The target is dihydrofolate reductase.

Target sequence: MKLALIVAASKNEVIGVNGEIPWHIPEDFKWFKEKTLGHPVIMGRKTWESIGRPLPGRLNIVVSSTMTRGHENIIVVPTLQAGIKLAEEQGAEKAFVIGGERMYHEARPWVNDIYLTQVDTLVEYTAGADVAKFPIRHQFPPVHWRLQSGVKGVTQAERNPGLGYELQHWVRR

Starting minibinder sequence: MTDEEAMKIVEKYAGPMLRNILRKTGLKLTPEVEERLFKLLKNMLGDESKKYTDEQIREIVRIARRIIAKE

In silico complex, binder last:
Amino acid sequence: MKLALIVAASKNEVIGVNGEIPWHIPEDFKWFKEKTLGHPVIMGRKTWESIGRPLPGRLNIVVSSTMTRGHENIIVVPTLQAGIKLAEEQGAEKAFVIGGERMYHEARPWVNDIYLTQVDTLVEYTAGADVAKFPIRHQFPPVHWRLQSGVKGVTQAERNPGLGYELQHWVRR
Amino acid sequence: MTDEEAMKIVEKYAGPMLRNILRKTGLKLTPEVEERLFKLLKNMLGDESKKYTDEQIREIVRIARRIIAKE
């Protein structure tokens, strides 16, 4: 089974502020759905709580050592490794880590692909904000990772008019 | 439900995983494999599973296995 990360990050490597995504890019949501549909998605508890419902057409796996069982249409596992093993046992040939920051960091030894949406903005936040990051250059150095493709765009969303982005696919060398 | 309707649901929600499990079982739909595929399909349907009874979801699994076996 292959493991991928899928993430959208700002120029200053922000992926979330106070548990929310600080932009609205419908093209990124379409990309996310296109890549993940029909596959397992593996997430931490905070990401699960932020989504608030199971993603349809995907096997939803939540990594938590403290979360109680009984949530409809999700599977809770104690570790990332248990989630990867479960995805393999369920017949997946590919699975996606969809966040958050800790799950992306823990997944590094097993990742084959990175689907990165590079958002062309600098995210500002107040002192004391809960900021999640994806430190691309430090955690995924170019000596080990090759850009396979990139598609640039500008969102047509009214909320973020003129906001640029690039849909990138990175592969392990 | 019709074969066409069942396969549309399978391909939309669970096609790659369901096909892979069936291939690994040699296309054998034992009660254990059927229960596994039922749970998988119900989970991947999410909220859409509420449109179907458990028996309807099991019927979809049986139809999918029969059609995939003819490929």
């Amino acid at each position: 089974m292959k493991l991928a990360l899928i993430v959208a990050a700002s120029k200053n490597e922000v992926i979330g502020v106070n548990g929310e995504i600080p932009w609205h890019i419908p093209e990124d949501f379409k990309w996310f759905k296109e890549k993940t549909l029909g596959h397992p998605v593996i997430m931490g508890r905070k990401t699960w709580e932020s989504i608030g419902r199971p993603l349809p057409g995907r096997l939803n796996i939540v990594v938590s050592s403290t979360m109680t069982r009984g949530h409809e249409n999700i599977i809770v596992v104690p570790t990332l490794q248990a989630g990867i093993k479960l995805a393999e046992e369920q017949g997946a040939e590919k699975a996606f880590v969809i966040g958050g920051e800790r799950m992306y960091h823990e997944a590094r030894p097993w990742v084959n692909d990175i689907y990165l949406t590079q958002v062309d903005t600098l995210v500002e936040y107040t002192a004391g904000a809960d900021v999640a990051k994806f430190p691309i250059r430090h955690q995924f150095p170019p000596v080990h990772w090759r850009l396979q493709s990139g598609v640039k765009g500008v969102t047509q969303a009214e909320r973020n008019p003129g906001l640029g982005y690039e849909l990138q696919h990175w592969v392990r060398r | 439900m019709t074969d066409e309707e069942a396969m549309k649901i399978v391909e939309k929600y669970a096609g790659p995983m369901l096909r892979n499990i069936l291939r690994k079982t040699g296309l054998k739909l034992t009660p254990e494999v059927e229960e596994r595929l039922f749970k998988l399909l119900k989970n991947m349907l999410g909220d859409e599973s509420k449109k179907y009874t458990d028996e309807q979801i099991r019927e979809i699994v049986r139809i999918a296995r029969r059609i995939i076996a003819k490929e």

All structures and binding effects here are model predictions, so experiments might show something different.

Problem: In the binder, Arg36 hydrogen-bonds to the backbone of target Glu89, while Glu48 and Glu71 make no lasting contact. What is the expected affinity change for the R36L, E48V, E71R variant?

Solution: A decrease, and the starting design remains the running best. The variant has no reliable placement on the target. Leucine's side chain cannot make the hydrogen bond, which may matter, but the edits share the blame.

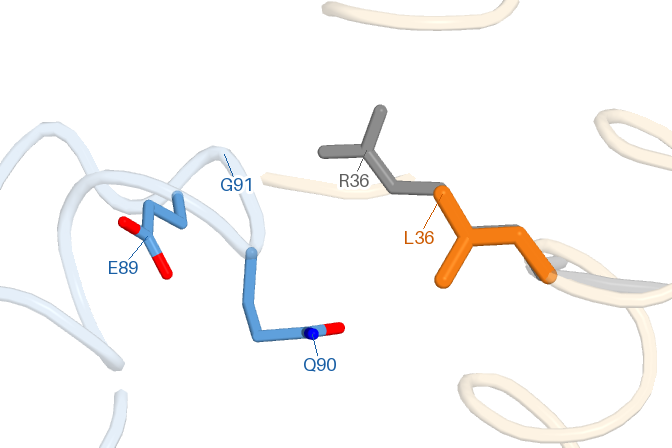
R36L overlaid on the earlier pose near target Glu89, with the old side chain gray, the new one orange and target residues blue. Each close-up shows one of several predicted models, with close polar atoms joined by dashes; the text goes by what most predictions agree on, which may be fewer bonds.

Problem: Binder Pro16, in helix 2, only grazes target Gly38. How does P16M rate as a modification to predicted binding?

Solution: Neutral, most likely, and it is not kept. Met16 packs against target Glu93, and binder Gly46 gains a backbone hydrogen bond to target Asn73. Binder Asn20 loses its own packing on Glu93, however, so the changes may cancel.

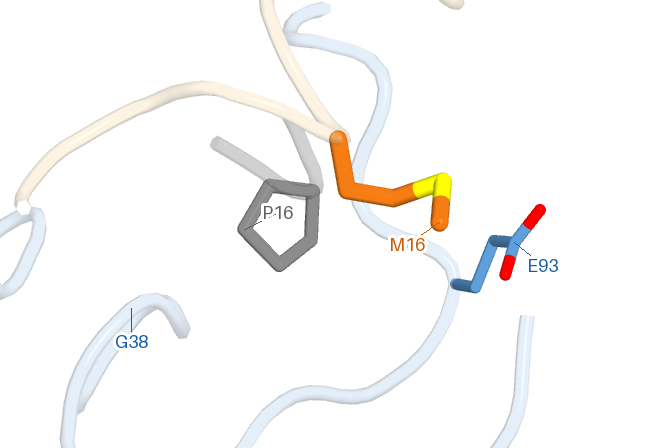
P16M with target Gly38 and Glu93.

Problem: Binder Leu45, in helix 3, brushes target Pro56. True or false: L45N would cost the binder some of its predicted binding.

Solution: True, binding is predicted to weaken, and Leu45 stays. No trustworthy pose emerges. So light a contact does not explain the loss; perhaps the leucine supports the binder's own fold.

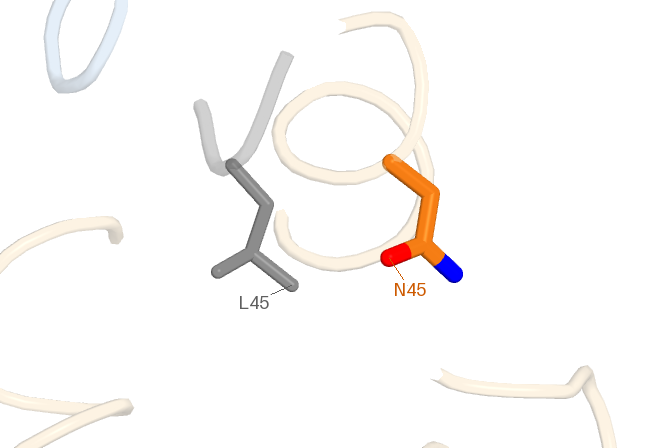
L45N overlaid on the earlier pose, with no target residue close enough to draw.

Problem: Binder Asn20, in helix 2, hydrogen-bonds to the backbone of target Gly91 and rests against Gly91 and Glu93. After N20H, is the design predicted to bind worse than the running best?

Solution: Yes, it is expected to bind worse and is dropped. Its position on the target becomes uncertain. Histidine can form hydrogen bonds, but its ring probably fits this loop less well than the compact amide.

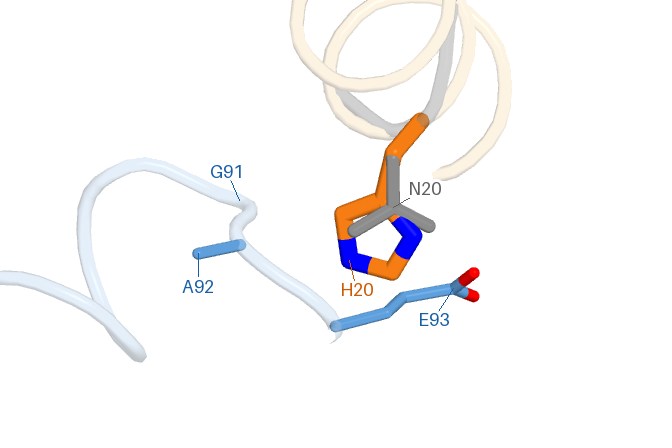
N20H overlaid on the earlier pose beside target Gly91, Ala92 and Glu93.

Problem: Binder Arg36 reaches from helix 3 to hydrogen-bond with the backbone of target Glu89. What affinity change is expected for R36F?

Solution: A decrease, so Arg36 stays, and the variant finds no convincing pose. Phenylalanine, like leucine, has no side-chain donor for a backbone carbonyl. This lone edit suggests that the position needs one.

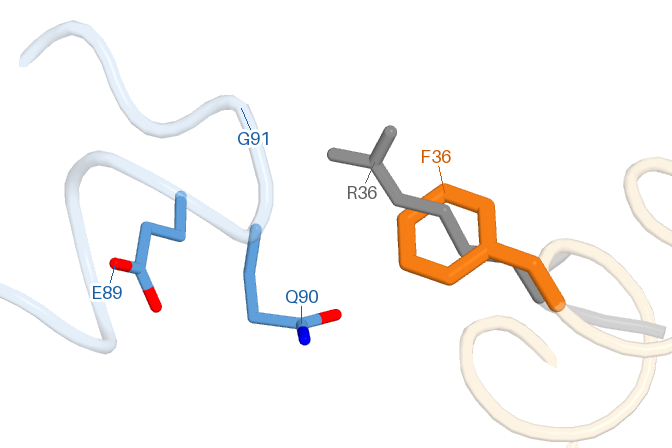
R36F overlaid on the earlier pose near target Glu89, Gln90 and Gly91.

Problem: Binder Asn43, in helix 3, lies against target Leu59. How does N43L rate for predicted binding?

Solution: Highly beneficial, most likely, and this design becomes the running best. Leu43 keeps the Leu59 contact and adds target Asn73. Binder Pro16 and Met17 now meet target His39, while binder Ile21 leaves target Gln90. Leucine probably suits the nonpolar Leu59 surface better than an amide, which is costly to take out of water.

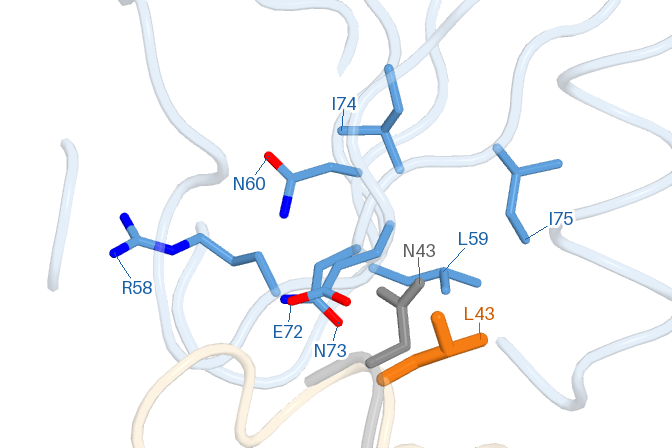
N43L with target residues including Leu59, Asn73 and Ile75.

Problem: In the running best, binder Arg23 in helix 2 forms a salt bridge with target Glu93. True or false: R23K would cost some predicted binding.

Solution: False; predicted binding is retained without improving, and the edit is not adopted. Lys23 has no stable contact, but binder Asn20 gains packing on target Gly91, and binder Asp47 pairs with target Arg53. Either these compensate or the original bridge contributes little.

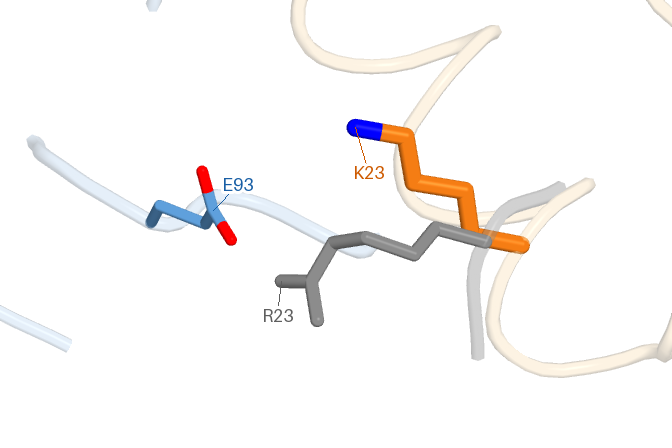
R23K with target Glu93.

Problem: Binder Arg23 pairs with target Glu93, binder Thr25 has no regular partner, and binder Arg36 bonds to the backbone of target Glu89. With R23K, T25N and R36Q together, is the design predicted to bind worse than the running best?

Solution: No, it is expected to bind better, and all three edits carry forward. Gln36 preserves the backbone hydrogen bond, while Lys23 and Asn25 make no lasting contact. Binder Met17 and Asn20 gain packing on target Gly91, and binder Ile21 returns to target Gln90. Binder Pro16 and Met17 leave target His39, and Pro16 also leaves target Gly38. Position 36 appears to need a donor more than a charge, though no single edit can claim the gain.

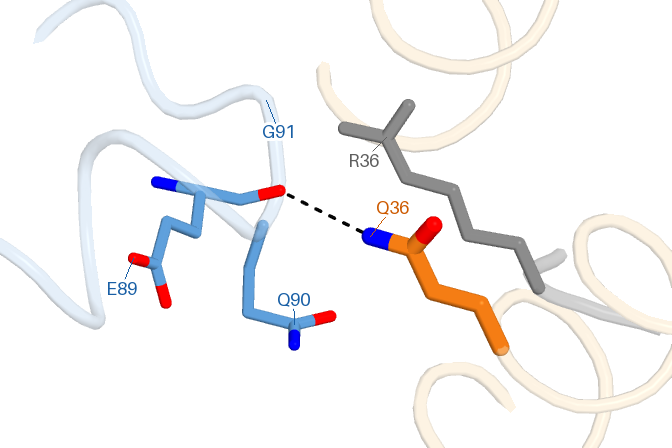
R36Q with target Glu89, Gln90 and Gly91.

Problem: Binder Met44, in helix 3, nestles against target Gly38, Arg58 and Leu59, and its backbone hydrogen-bonds to that of target Gly57. What is the expected affinity change for M44D?

Solution: A large decrease, so Met44 stays. The variant cannot be placed reliably. Even with target Arg58 nearby, a short, charged aspartate probably cannot replace methionine's long, nonpolar packing surface.

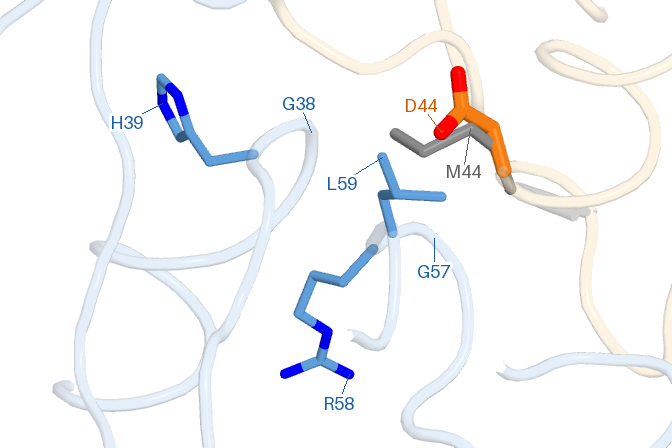
M44D overlaid on the earlier pose near target Gly38, Gly57, Arg58 and Leu59.

Problem: Binder Pro16 now skims target Gly91, binder Asn20 bonds to that glycine's backbone, and binder Gln36 bonds to the backbone of target Glu89. How do P16Y, N20E and Q36M together rate for predicted binding?

Solution: Very harmful, most likely, and none is kept. No dependable pose remains. Both side-chain donors are gone, and the new glutamate may repel target Glu93, but the effects cannot be separated.

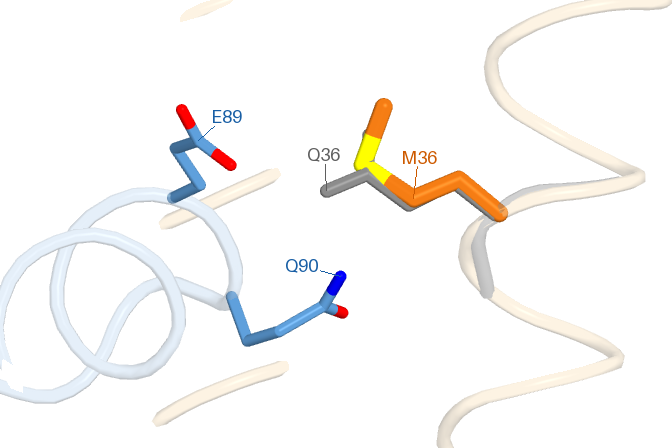
Q36M overlaid on the earlier pose near target Glu89 and Gln90.

Problem: Binder Gln36 bonds to target Glu89, binder Met44 covers target Gly38, Arg58 and Leu59, and binder Gly46, in a loop, grazes target Asn73. True or false: Q36R, M44A and G46E together would cost some predicted binding.

Solution: True, much of the predicted binding is lost, and the design is discarded. Its pose is uncertain. Arginine has already served at position 36, so suspicion falls on the packing that alanine removes or on the loop's lost glycine flexibility.

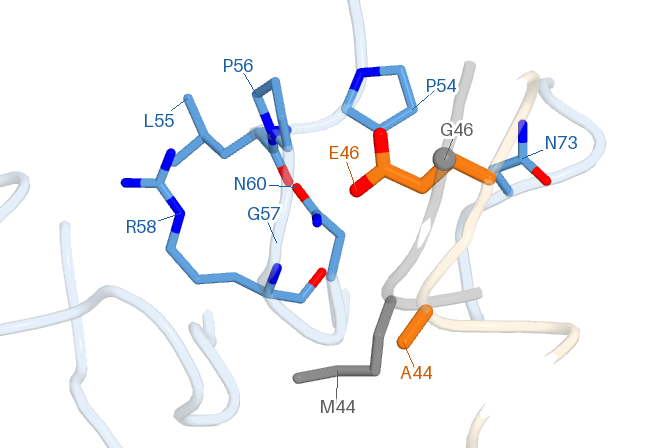
M44A and G46E with target residues including Pro56, Gly57, Arg58 and Asn73.

Problem: Binder Met17, in helix 2, sits against target Pro40, Gln90, Gly91 and Ala92. Binder Asn20 bonds to Gly91, and binder Gly46 lightly meets target Asn73. After M17Q, N20K and G46M, is predicted binding worse than in the running best?

Solution: Yes, it is predicted to be far worse, and the edits are dropped. No clear binding position emerges. Glutamine may be too polar beside Pro40 and Ala92, and lysine too long for the asparagine's site, but the loop edit could also contribute.

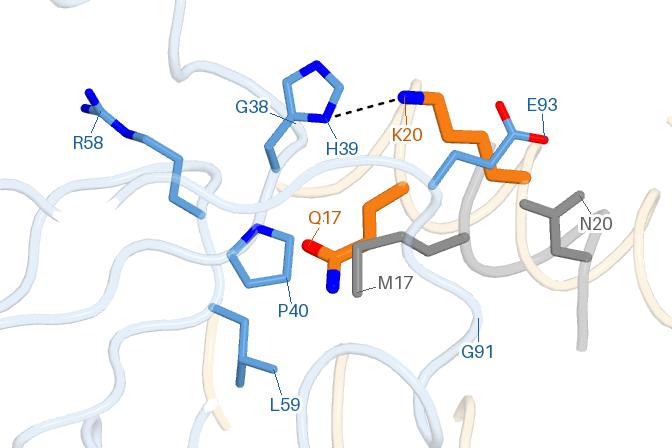
M17Q and N20K with target residues including Pro40, Gly91 and Glu93.

Problem: Binder Lys70, in helix 5, has no consistent contact with the target. What affinity change is expected for K70A?

Solution: None to speak of, and Lys70 stays. Ala70 makes no lasting contact either, so the position probably matters little to the interface.

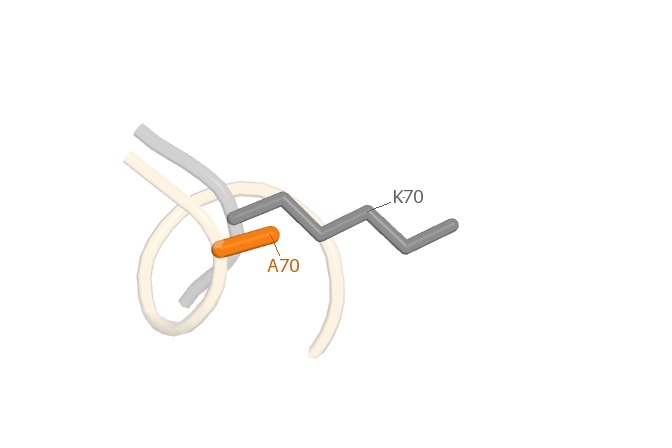
K70A, with no target residue close enough to draw.

Problem: Binder Asn20 bonds to target Gly91, binder Ile21 leans on target Gln90, and binder Asp47, in helix 4, brushes target Arg53 and Asn73. How do N20Q, I21L and D47L together rate for predicted binding?

Solution: Very harmful, most likely, so the running best stands. The variant lacks a credible pose. Glutamine's extra length may misplace the amide, leucine may fit differently from isoleucine, and D47L removes a charge that complements Arg53. Any of these could be responsible.

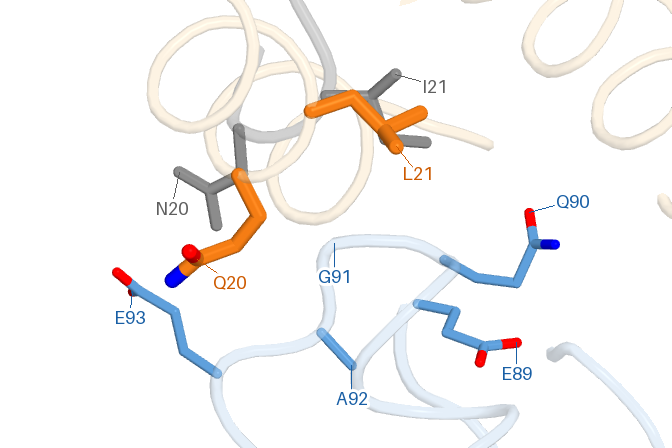
N20Q and I21L overlaid on the earlier pose near target Gln90, Gly91 and Glu93.

Problem: In the running best, binder Pro16 makes only a glancing contact with target Gly91. True or false: P16M would cost some predicted binding.

Solution: False; it gains predicted binding and becomes the running best. Met16 packs against target Glu93, and binder Asn20 gains a hydrogen bond to that glutamate. The same edit is neutral in the starting design, where Asn20 loses its packing on Glu93. Its value therefore seems to depend on the other edits, perhaps because both residues can now engage Glu93.

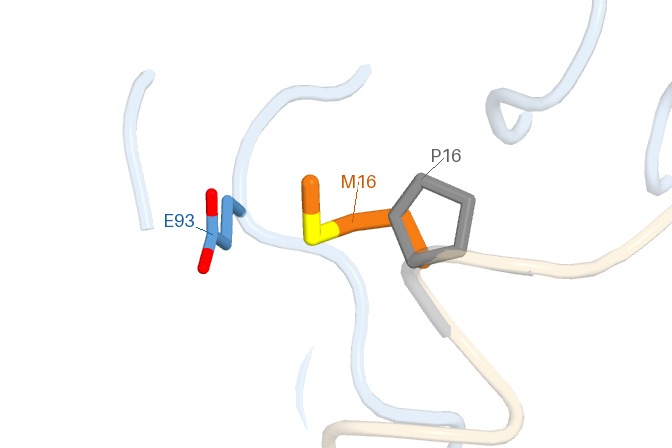
P16M with target Glu93.

Problem: Binder Pro31, in helix 3, has no regular partner on the target. After P31K, is the design predicted to bind worse than the running best?

Solution: No, it is expected to bind about the same, and Pro31 stays. Lys31 also makes no stable contact, which probably explains the indifference.

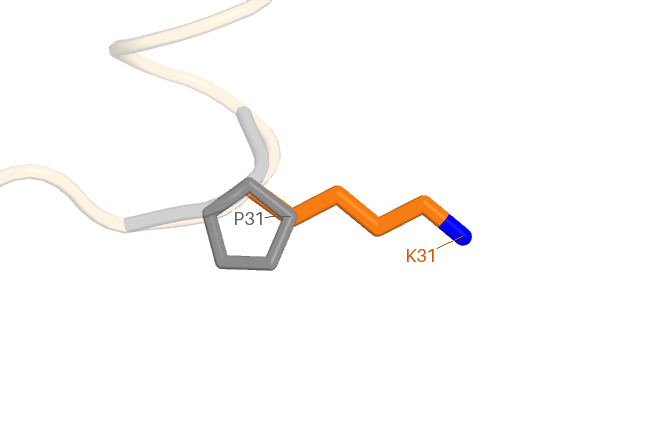
P31K, with no target residue close enough to draw.

The best design overall carries P16M, R23K, T25N, R36Q and N43L. It is predicted to bind far better than the start, with a confidently modelled interface.

Final sequence: MTDEEAMKIVEKYAGMMLRNILKKNGLKLTPEVEEQLFKLLKLMLGDESKKYTDEQIREIVRIARRIIAKE

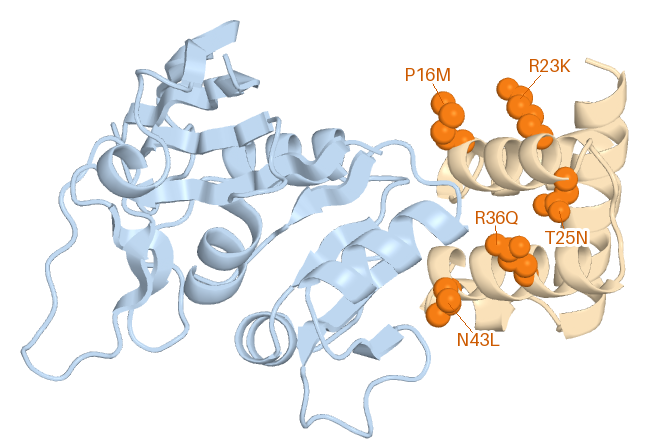
The final complex, with the target pale blue, the binder pale orange and the side chains that differ from the start as orange spheres.

The predictions favor nonpolar side chains from binder helix 3 around target Leu59. Leu43, the clearest single gain, meets target Leu59, Asn73 and Ile75. Binder Leu40 joins it on Leu59, and Met44 covers target Gly38, Arg58 and Leu59 while bonding through its backbone to Gly57. Nearby, binder Tyr13 rests on Gly57 and binder Asp47 pairs with target Arg53.

Along target Glu89 to Glu93, the predictions favor packing combined with well-placed hydrogen bonds. Binder Met17 lies on target Pro40 and Gln90 to Ala92, Ile21 on Gln90, and Met16 on Glu93, though Met16 helps only in the later design. Binder position 20 does best as a compact asparagine bonding to target Gly91 and Glu93, and position 36 as a donor, glutamine or arginine, for the Glu89 backbone.

The edits to avoid in the binder are a nonpolar side chain at 36, a larger one at 20, a short or charged one at 44, and asparagine at 45. Replacing Met17, Ile21, Gly46 or Asp47 also looks risky, but the evidence comes only from combined edits. The edits tried away from the interface, at binder positions 31 and 70, make little predicted difference.